Designing a minibinder against a Devosia acetyltransferase

The site on this GNAT family acetyltransferase from Devosia posed a problem of mixed chemistry. A short helix presented nonpolar side chains among serines, a threonine and an aspartate, then ran into a loop with three acidic residues in a row. Nearby strands added aromatic and basic groups. A binder had to cover the nonpolar surface without leaving the polar groups cut off from water and unpaired. All structures and binding effects described here were computed rather than measured, and however plausible, they remain predictions.

Target sequence: MGGVLRLRKHLSGPLLAPAWPAGVRLLPVSTVAPEALHAILETAYANGFGSVPAFADWWLSITSDEEYDPALVFIAADETDQPIGLALCWTGGFIKDIAVSQPWRGKGIGESLLHAVFAAFKHRGLEHVDLKVMAANAPAICLYHRVGMVEVAL

Starting binder, 89 residues: NRKERRIEEIIEKFKELRRRLRRLFREEGENVRPEYFRGENGEIQVVFIKTDDYSDHPVDVPLSPEEREIVEEMKRLYREFVALMKEEE

This is the structural model for those sequences.
Amino acid sequence: MGGVLRLRKHLSGPLLAPAWPAGVRLLPVSTVAPEALHAILETAYANGFGSVPAFADWWLSITSDEEYDPALVFIAADETDQPIGLALCWTGGFIKDIAVSQPWRGKGIGESLLHAVFAAFKHRGLEHVDLKVMAANAPAICLYHRVGMVEVAL
Amino acid sequence: NRKERRIEEIIEKFKELRRRLRRLFREEGENVRPEYFRGENGEIQVVFIKTDDYSDHPVDVPLSPEEREIVEEMKRLYREFVALMKEEE
Repeated sequence: MGGVLRLRKHLSGPLLAPAWPAGVRLLPVSTVAPEALHAILETAYANGFGSVPAFADWWLSITSDEEYDPALVFIAADETDQPIGLALCWTGGFIKDIAVSQPWRGKGIGESLLHAVFAAFKHRGLEHVDLKVMAANAPAICLYHRVGMVEVAL
Repeated sequence: NRKERRIEEIIEKFKELRRRLRRLFREEGENVRPEYFRGENGEIQVVFIKTDDYSDHPVDVPLSPEEREIVEEMKRLYREFVALMKEEE
């Protein structure tokens, strides 16, 4: 089961607003230690559905990408401003990474991050947003289908 | 502060070199993207990735003298970046 799927959200119709659990809010990337974001991804990929480079390599790679935009880094945080979820996106309409820390899973945060991403790209005038996911990652695929993403060609 | 400004400058220079390298490949008709990994020796390695319908895979791409110079400058910037990140804690 080694395949990768490309999934697409069409932005032409009405979009659902994010629904955050009590006390959860978005923070700007400028207010967050990037090590905390890396830790969310490192933990999320420990079960084998991807990999994350060491922090310095990762941070240089993402911030030096021509499609990097700090406004397209979506950080969910708890009441104490601790990051608990992340969606990292490229300006061309691509979700590079999305993850929720394990204690916070099952509360709709991943879905809410996706809705925030879709709204941001629609506001920028894009027609769709894509991501790639390992075909074996059934829980992620289920989430993506639930928010209205469909499979397209790679 | 001064250290943070140097880190931001390195990031911007690295970004510009990535753009130049990608532009040169497009001008040569190559549909590949450079990827940057830390090799086993602790140095950045640059590999070139081609995407087909099934997967991303590395390819050998001969480099022009200009492209080689860009890769070497990226390696110099990477070394400085790593050193700065270690200094801070």

In the starting model, the binder's first helix laid Ile11, Phe14 and Lys15 along target Leu60, Thr63 and Ser64, while its Arg18 and Arg22 paired with target Asp65 and Glu66. Binder Arg38, on the first strand, formed a salt bridge with target Asp57. The second helix supplied Tyr78, Phe81 and Met85, which together covered target Phe55, Ala56, Asp57 and Leu60. Each candidate was made from and compared with the parent sequence, meaning the best design at that point.

The first candidate changed binder Tyr78 to Arg and Phe81 to Lys, and predicted binding was greatly reduced. Tyr78 had hydrogen-bonded to target Asp57, and Phe81 had rested against target Ala56 and Leu60. The candidate could not be placed reliably on the target. Putting charges over a nonpolar patch was a likely cause, although the two substitutions could not be judged separately.

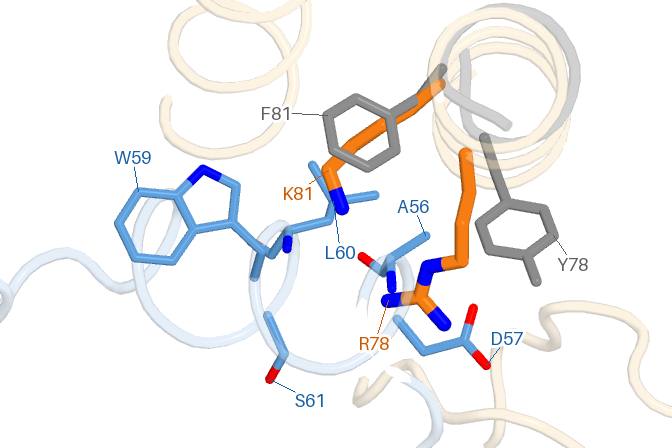
Binder Tyr78 to Arg and Phe81 to Lys, laid onto the earlier pose, with old side chains gray, new ones orange, and target Ala56, Asp57, Trp59, Leu60 and Ser61 blue. Here and below, any dashes link polar atoms that lie close in one sampled model; the text follows the consensus of the predictions, so the two can differ.

Binder Arg18 to Glu, together with Phe81 to Tyr, ranked far lower. Arg18 had formed a salt bridge with target Asp65 and hydrogen bonds to target Ser64 and the backbone of Ser61. No dependable arrangement replaced this one. Glutamate probably faced repulsion from the acidic loop, but the hydroxyl added at position 81 may also have contributed.

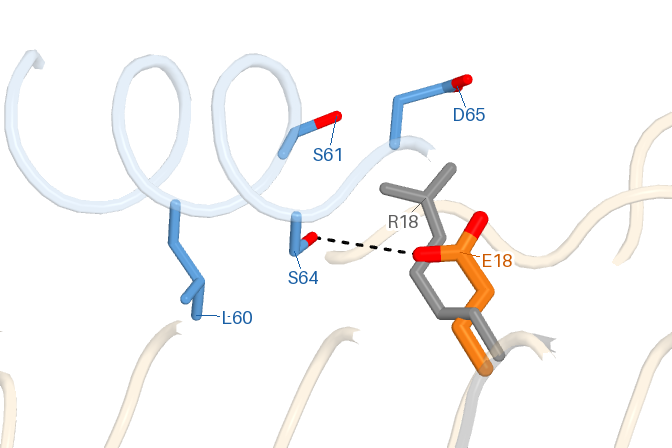
Binder Arg18 to Glu, with target Leu60, Ser61, Ser64 and Asp65.

Changing binder Ile11 to Val was predicted to be deleterious. The isoleucine had touched Thr63 and Ser64 at the end of the target helix, and with valine the binder's position became uncertain. Valine is only one carbon smaller, which suggested that reach mattered here.

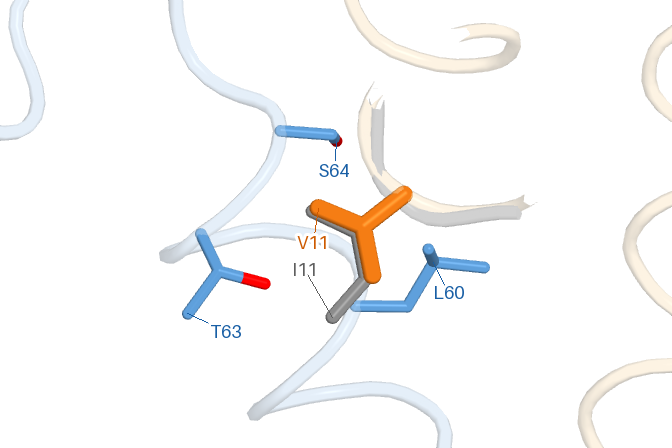
Binder Ile11 to Val, beside target Leu60, Thr63 and Ser64.

Binder Tyr78 to Phe left predicted binding essentially unchanged, and the parent sequence was kept. Removing the hydroxyl eliminated the hydrogen bond to target Asp57, while the ring lay against Asp57 and Leu60. That bond apparently offered little net benefit, as is common where water can serve equally well as a partner.

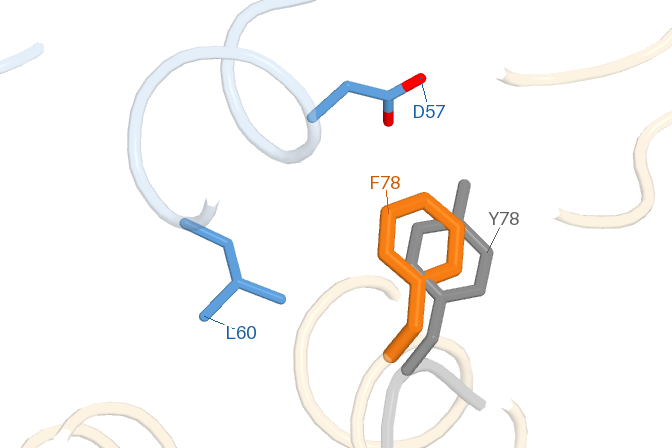
Binder Tyr78 to Phe, with target Asp57 and Leu60.

The substitution of binder Lys15 to His came out far behind in the prediction. Lysine had lain against target Ser64, near the acidic loop, whereas histidine gave no trustworthy model of the complex. The change both removed most of the positive charge and introduced a rigid ring, and this candidate alone could not distinguish those effects.

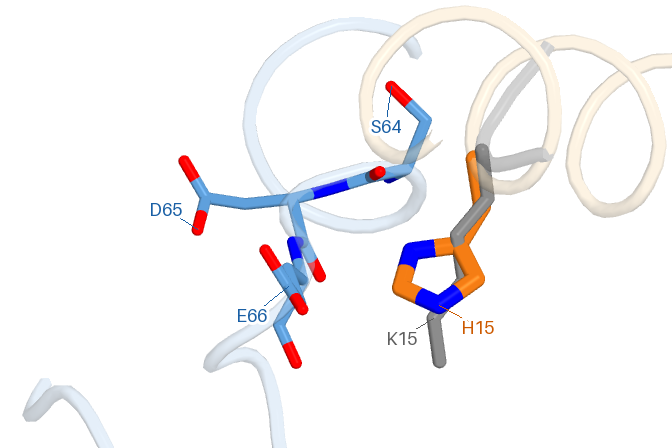
Binder Lys15 to His, near target Ser64, Asp65 and Glu66.

Binder Arg18 to Gln sharply reduced predicted binding and left the binding geometry unresolved. Glutamine can donate hydrogen bonds, but it is shorter than arginine and cannot form the salt bridge to target Asp65. Since even a neutral replacement was so costly, the position appeared to depend on arginine's combination of charge, length and hydrogen bonding.

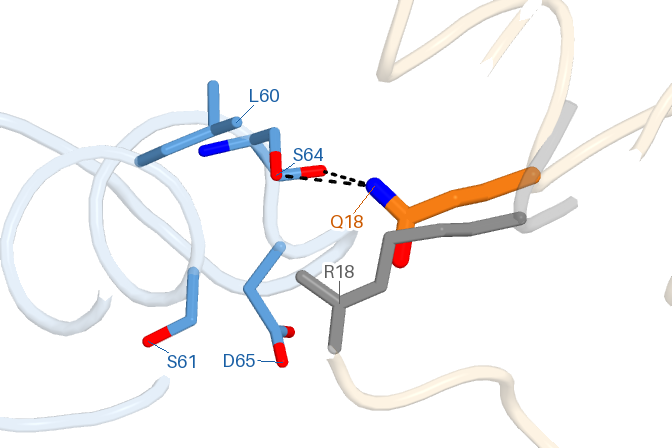
Binder Arg18 to Gln, with target Leu60, Ser61, Ser64 and Asp65.

A candidate carrying binder Lys15 to Tyr ranked lower, so the starting design remained the parent sequence. Where lysine had met target Ser64, no contacts could be assigned with confidence. The penalty was smaller than with histidine, but both results were consistent with a ring fitting poorly at this point on the first helix.

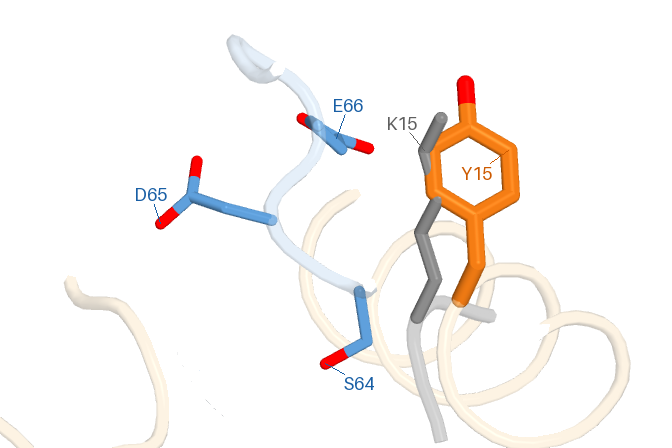
Binder Lys15 to Tyr, near target Ser64, Asp65 and Glu66.

Binder Glu67 to Met, in the second helix, improved predicted binding and was carried forward. Neither side chain made a lasting contact with the target. However, the binder shifted, and its loop residue Tyr54 gained packing against target Trp90 and the target's own Glu67, along with a hydrogen bond to the latter. The effect therefore seemed indirect, perhaps arising from altered packing within the binder or from less negative charge near an acidic site.

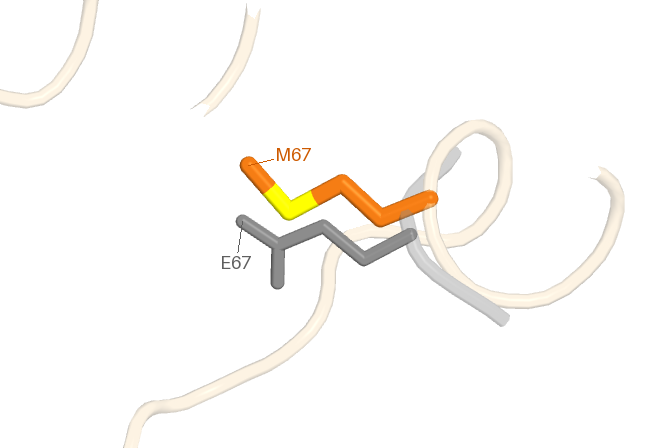
Binder Glu67 to Met, with no target residue near enough to be drawn.

On this new parent sequence, binder Arg22 to Lys was predicted to be neutral and was not adopted. Lysine preserved the salt bridge with target Glu66, and binder Arg18 picked up packing against target Asp65. Either positive side chain seemed adequate at position 22.

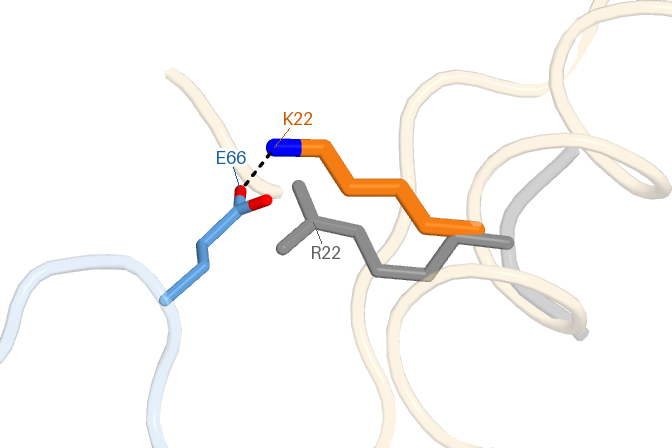
Binder Arg22 to Lys, with target Glu66.

Binder Lys15 to Arg ranked about level with the parent sequence, which stayed in place. Arginine kept the contact with target Ser64, extended to Glu66, and hydrogen-bonded to the target backbone at Asp65, Glu66 and Tyr68. Among other changes, binder Tyr36 gained a hydrogen bond to the backbone of target Asp57, while binder Tyr78 lost contact with target Leu60. The added bonds may only have repaid the cost of taking polar groups out of water.

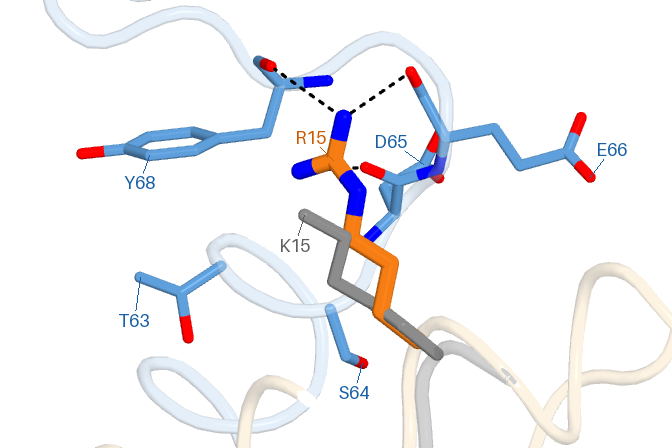
Binder Lys15 to Arg, with target Thr63, Ser64, Asp65, Glu66 and Tyr68.

With binder Tyr54 changed to Ile, predicted binding was reduced. The tyrosine had nestled against target Glu67, Trp90, Gly92 and Phe94, hydrogen-bonding to Glu67 and the backbone of Gly92. Isoleucine instead met target Val4 and Leu154, and binder Arg22 lost its salt bridge to target Glu66. A branched aliphatic side chain apparently could not stand in for a flat ring with a polar tip on this partly aromatic, partly acidic surface.

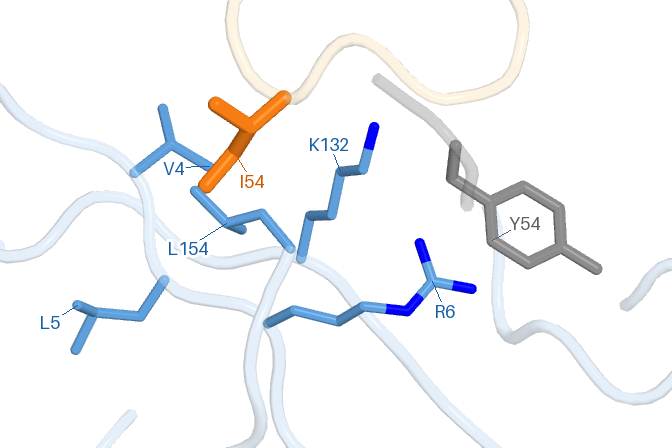
Binder Tyr54 to Ile, with the old binder laid onto the new pose, near target Val4, Leu5, Arg6, Lys132 and Leu154.

In the same binder loop, Asp53 to Pro was predicted to be strongly deleterious. Aspartate had held target Arg6 through a salt bridge and a backbone hydrogen bond, whereas proline only grazed target Leu154. Neighboring Tyr54 lost its interactions with target Glu67 and Trp90, and new contacts from binder Tyr36 to target Leu60 and Ser61 did not compensate. Proline lacks both the charge and the backbone NH and also restricts loop shape, so any of these could have mattered.

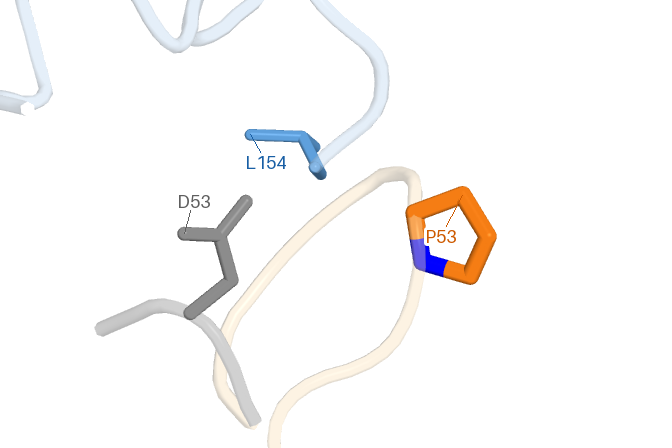
Binder Asp53 to Pro, with the old binder laid onto the new pose, beside target Leu154.

Binder Lys15 to Ala made no appreciable difference to predicted binding and was not retained. Alanine still touched target Ser64. Elsewhere, gains such as binder Arg22 packing against target Glu66 accompanied losses such as binder Tyr54 packing against target Gly92. Neither length nor charge seemed necessary at position 15. This pointed to shape as the problem with histidine and tyrosine, though those had been tested on an earlier parent sequence.

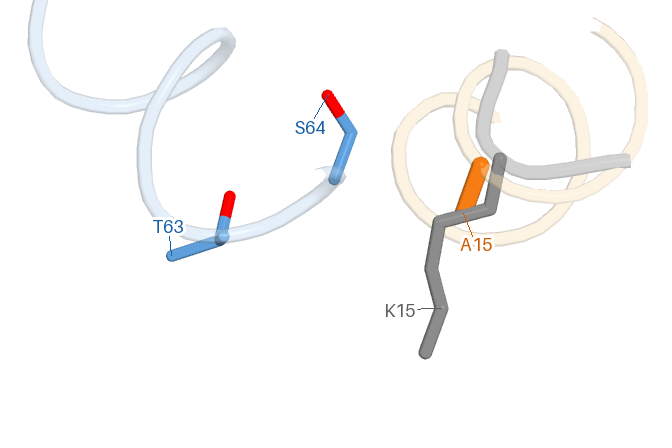
Binder Lys15 to Ala, with target Thr63 and Ser64.

Binder Tyr78 to Leu came out ahead in the prediction, and this candidate became the parent sequence. Leucine gave up the hydrogen bond to target Asp57 but stayed in contact with Asp57 and Leu60. Binder Val82 now reached target Ala56, and binder Ser55 hydrogen-bonded to target Lys132. Because phenylalanine had earlier been neutral, loss of the hydroxyl was an unlikely explanation. More plausibly, the smaller nonpolar side chain let the second helix settle better against the target.

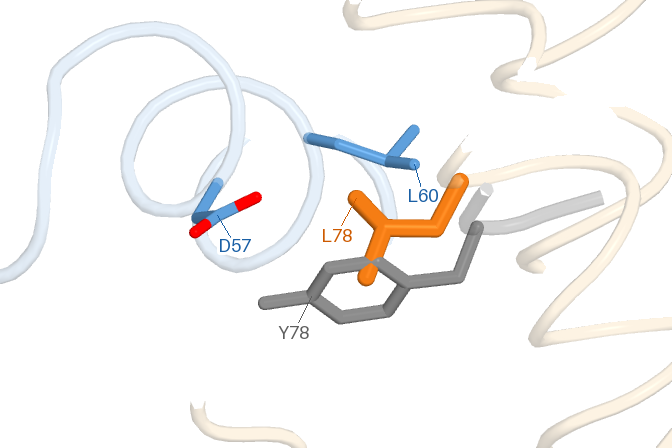
Binder Tyr78 to Leu, with target Asp57 and Leu60.

Combining binder Arg22 to Lys with Tyr36 to Met gave a candidate that ranked higher, and both substitutions entered the parent sequence. Lys22 maintained the salt bridge to target Glu66, while position 36, on the first strand, had no persistent target contact before or after. Binder Arg18 gained packing against target Asp65, but binder Glu35 also came near that like charge. Binder Arg19 and Arg38 lost packing against target Glu66 and Asp57 respectively, and the hydrogen bond from Ser55 to target Lys132 disappeared. These contacts did not explain the improvement. Lys22 alone had been neutral on an earlier parent, but Met36 was never tested alone, so the credit stayed with the pair.

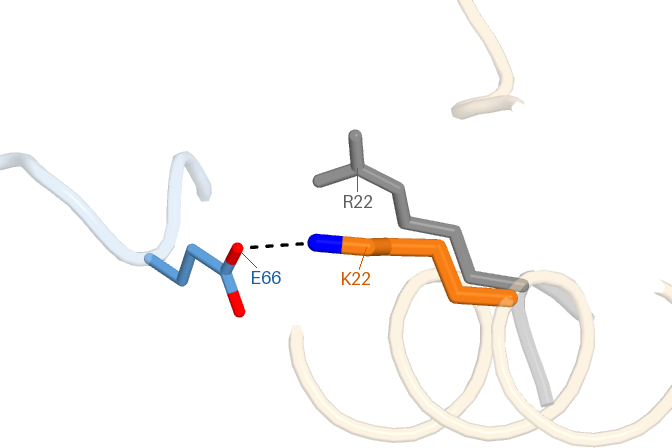
Binder Arg22 to Lys, beside target Glu66.

Binder Lys15 to Arg, repeated on this parent sequence, was predicted to be neutral and was not kept. Arginine simply rested against target Ser64 as lysine had, without the backbone hydrogen bonds seen earlier. The similar outcome with and without those bonds suggested that they had added little.

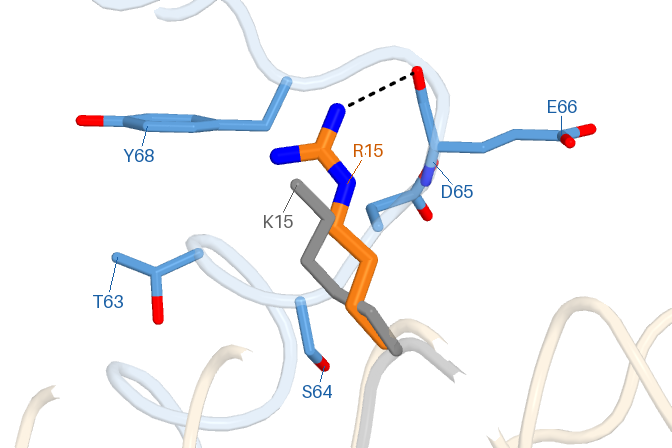
Binder Lys15 to Arg, near target Thr63, Ser64, Asp65, Glu66 and Tyr68.

The best design overall carried Arg22 to Lys, Tyr36 to Met, Glu67 to Met and Tyr78 to Leu. It ranked far higher than the starting binder, and its interface was predicted with confidence.

Final binder sequence: NRKERRIEEIIEKFKELRRRLKRLFREEGENVRPEMFRGENGEIQVVFIKTDDYSDHPVDVPLSPEMREIVEEMKRLLREFVALMKEEE

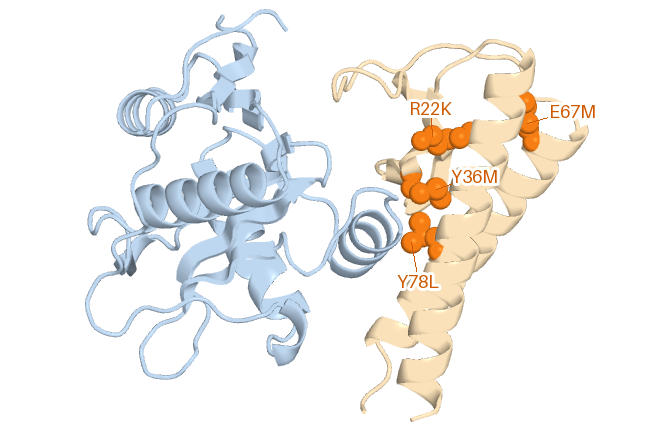
The whole final complex, with the target pale blue, the binder pale orange, and side chains that differ from the start as orange spheres.

Taken together, the predictions favored a binder that covered the target helix with nonpolar side chains. Binder Ile10, Ile11 and Phe14 did this from the first helix, and Leu78, Phe81, Val82 and Met85 from the second, largely around target Ala56 and Leu60. Isoleucine was preferred to valine at position 11, and leucine to tyrosine at 78. The rest of that surface was supported by modelled contacts rather than by single substitutions.

Around this patch, the predictions favored complementary polar groups: arginine at binder position 18 for target Ser61, Ser64 and Asp65, and either lysine or arginine at 22 for target Glu66. Binder Arg38, never varied, paired with target Asp57. In the binder loop, the preferred residues were Asp53, facing target Arg6, and Tyr54, against target Glu67, Trp90 and Phe94. Position 15 accepted a small or flexible side chain. The changes to avoid were rings at 15, glutamine at 18, proline at 53 and isoleucine at 54, along with, on the evidence of paired substitutions only, an acid at 18 and positive charges at 78 and 81. Positions outside the contact surface also counted, with methionine favored at binder position 67 and, in combination with Lys22, at 36.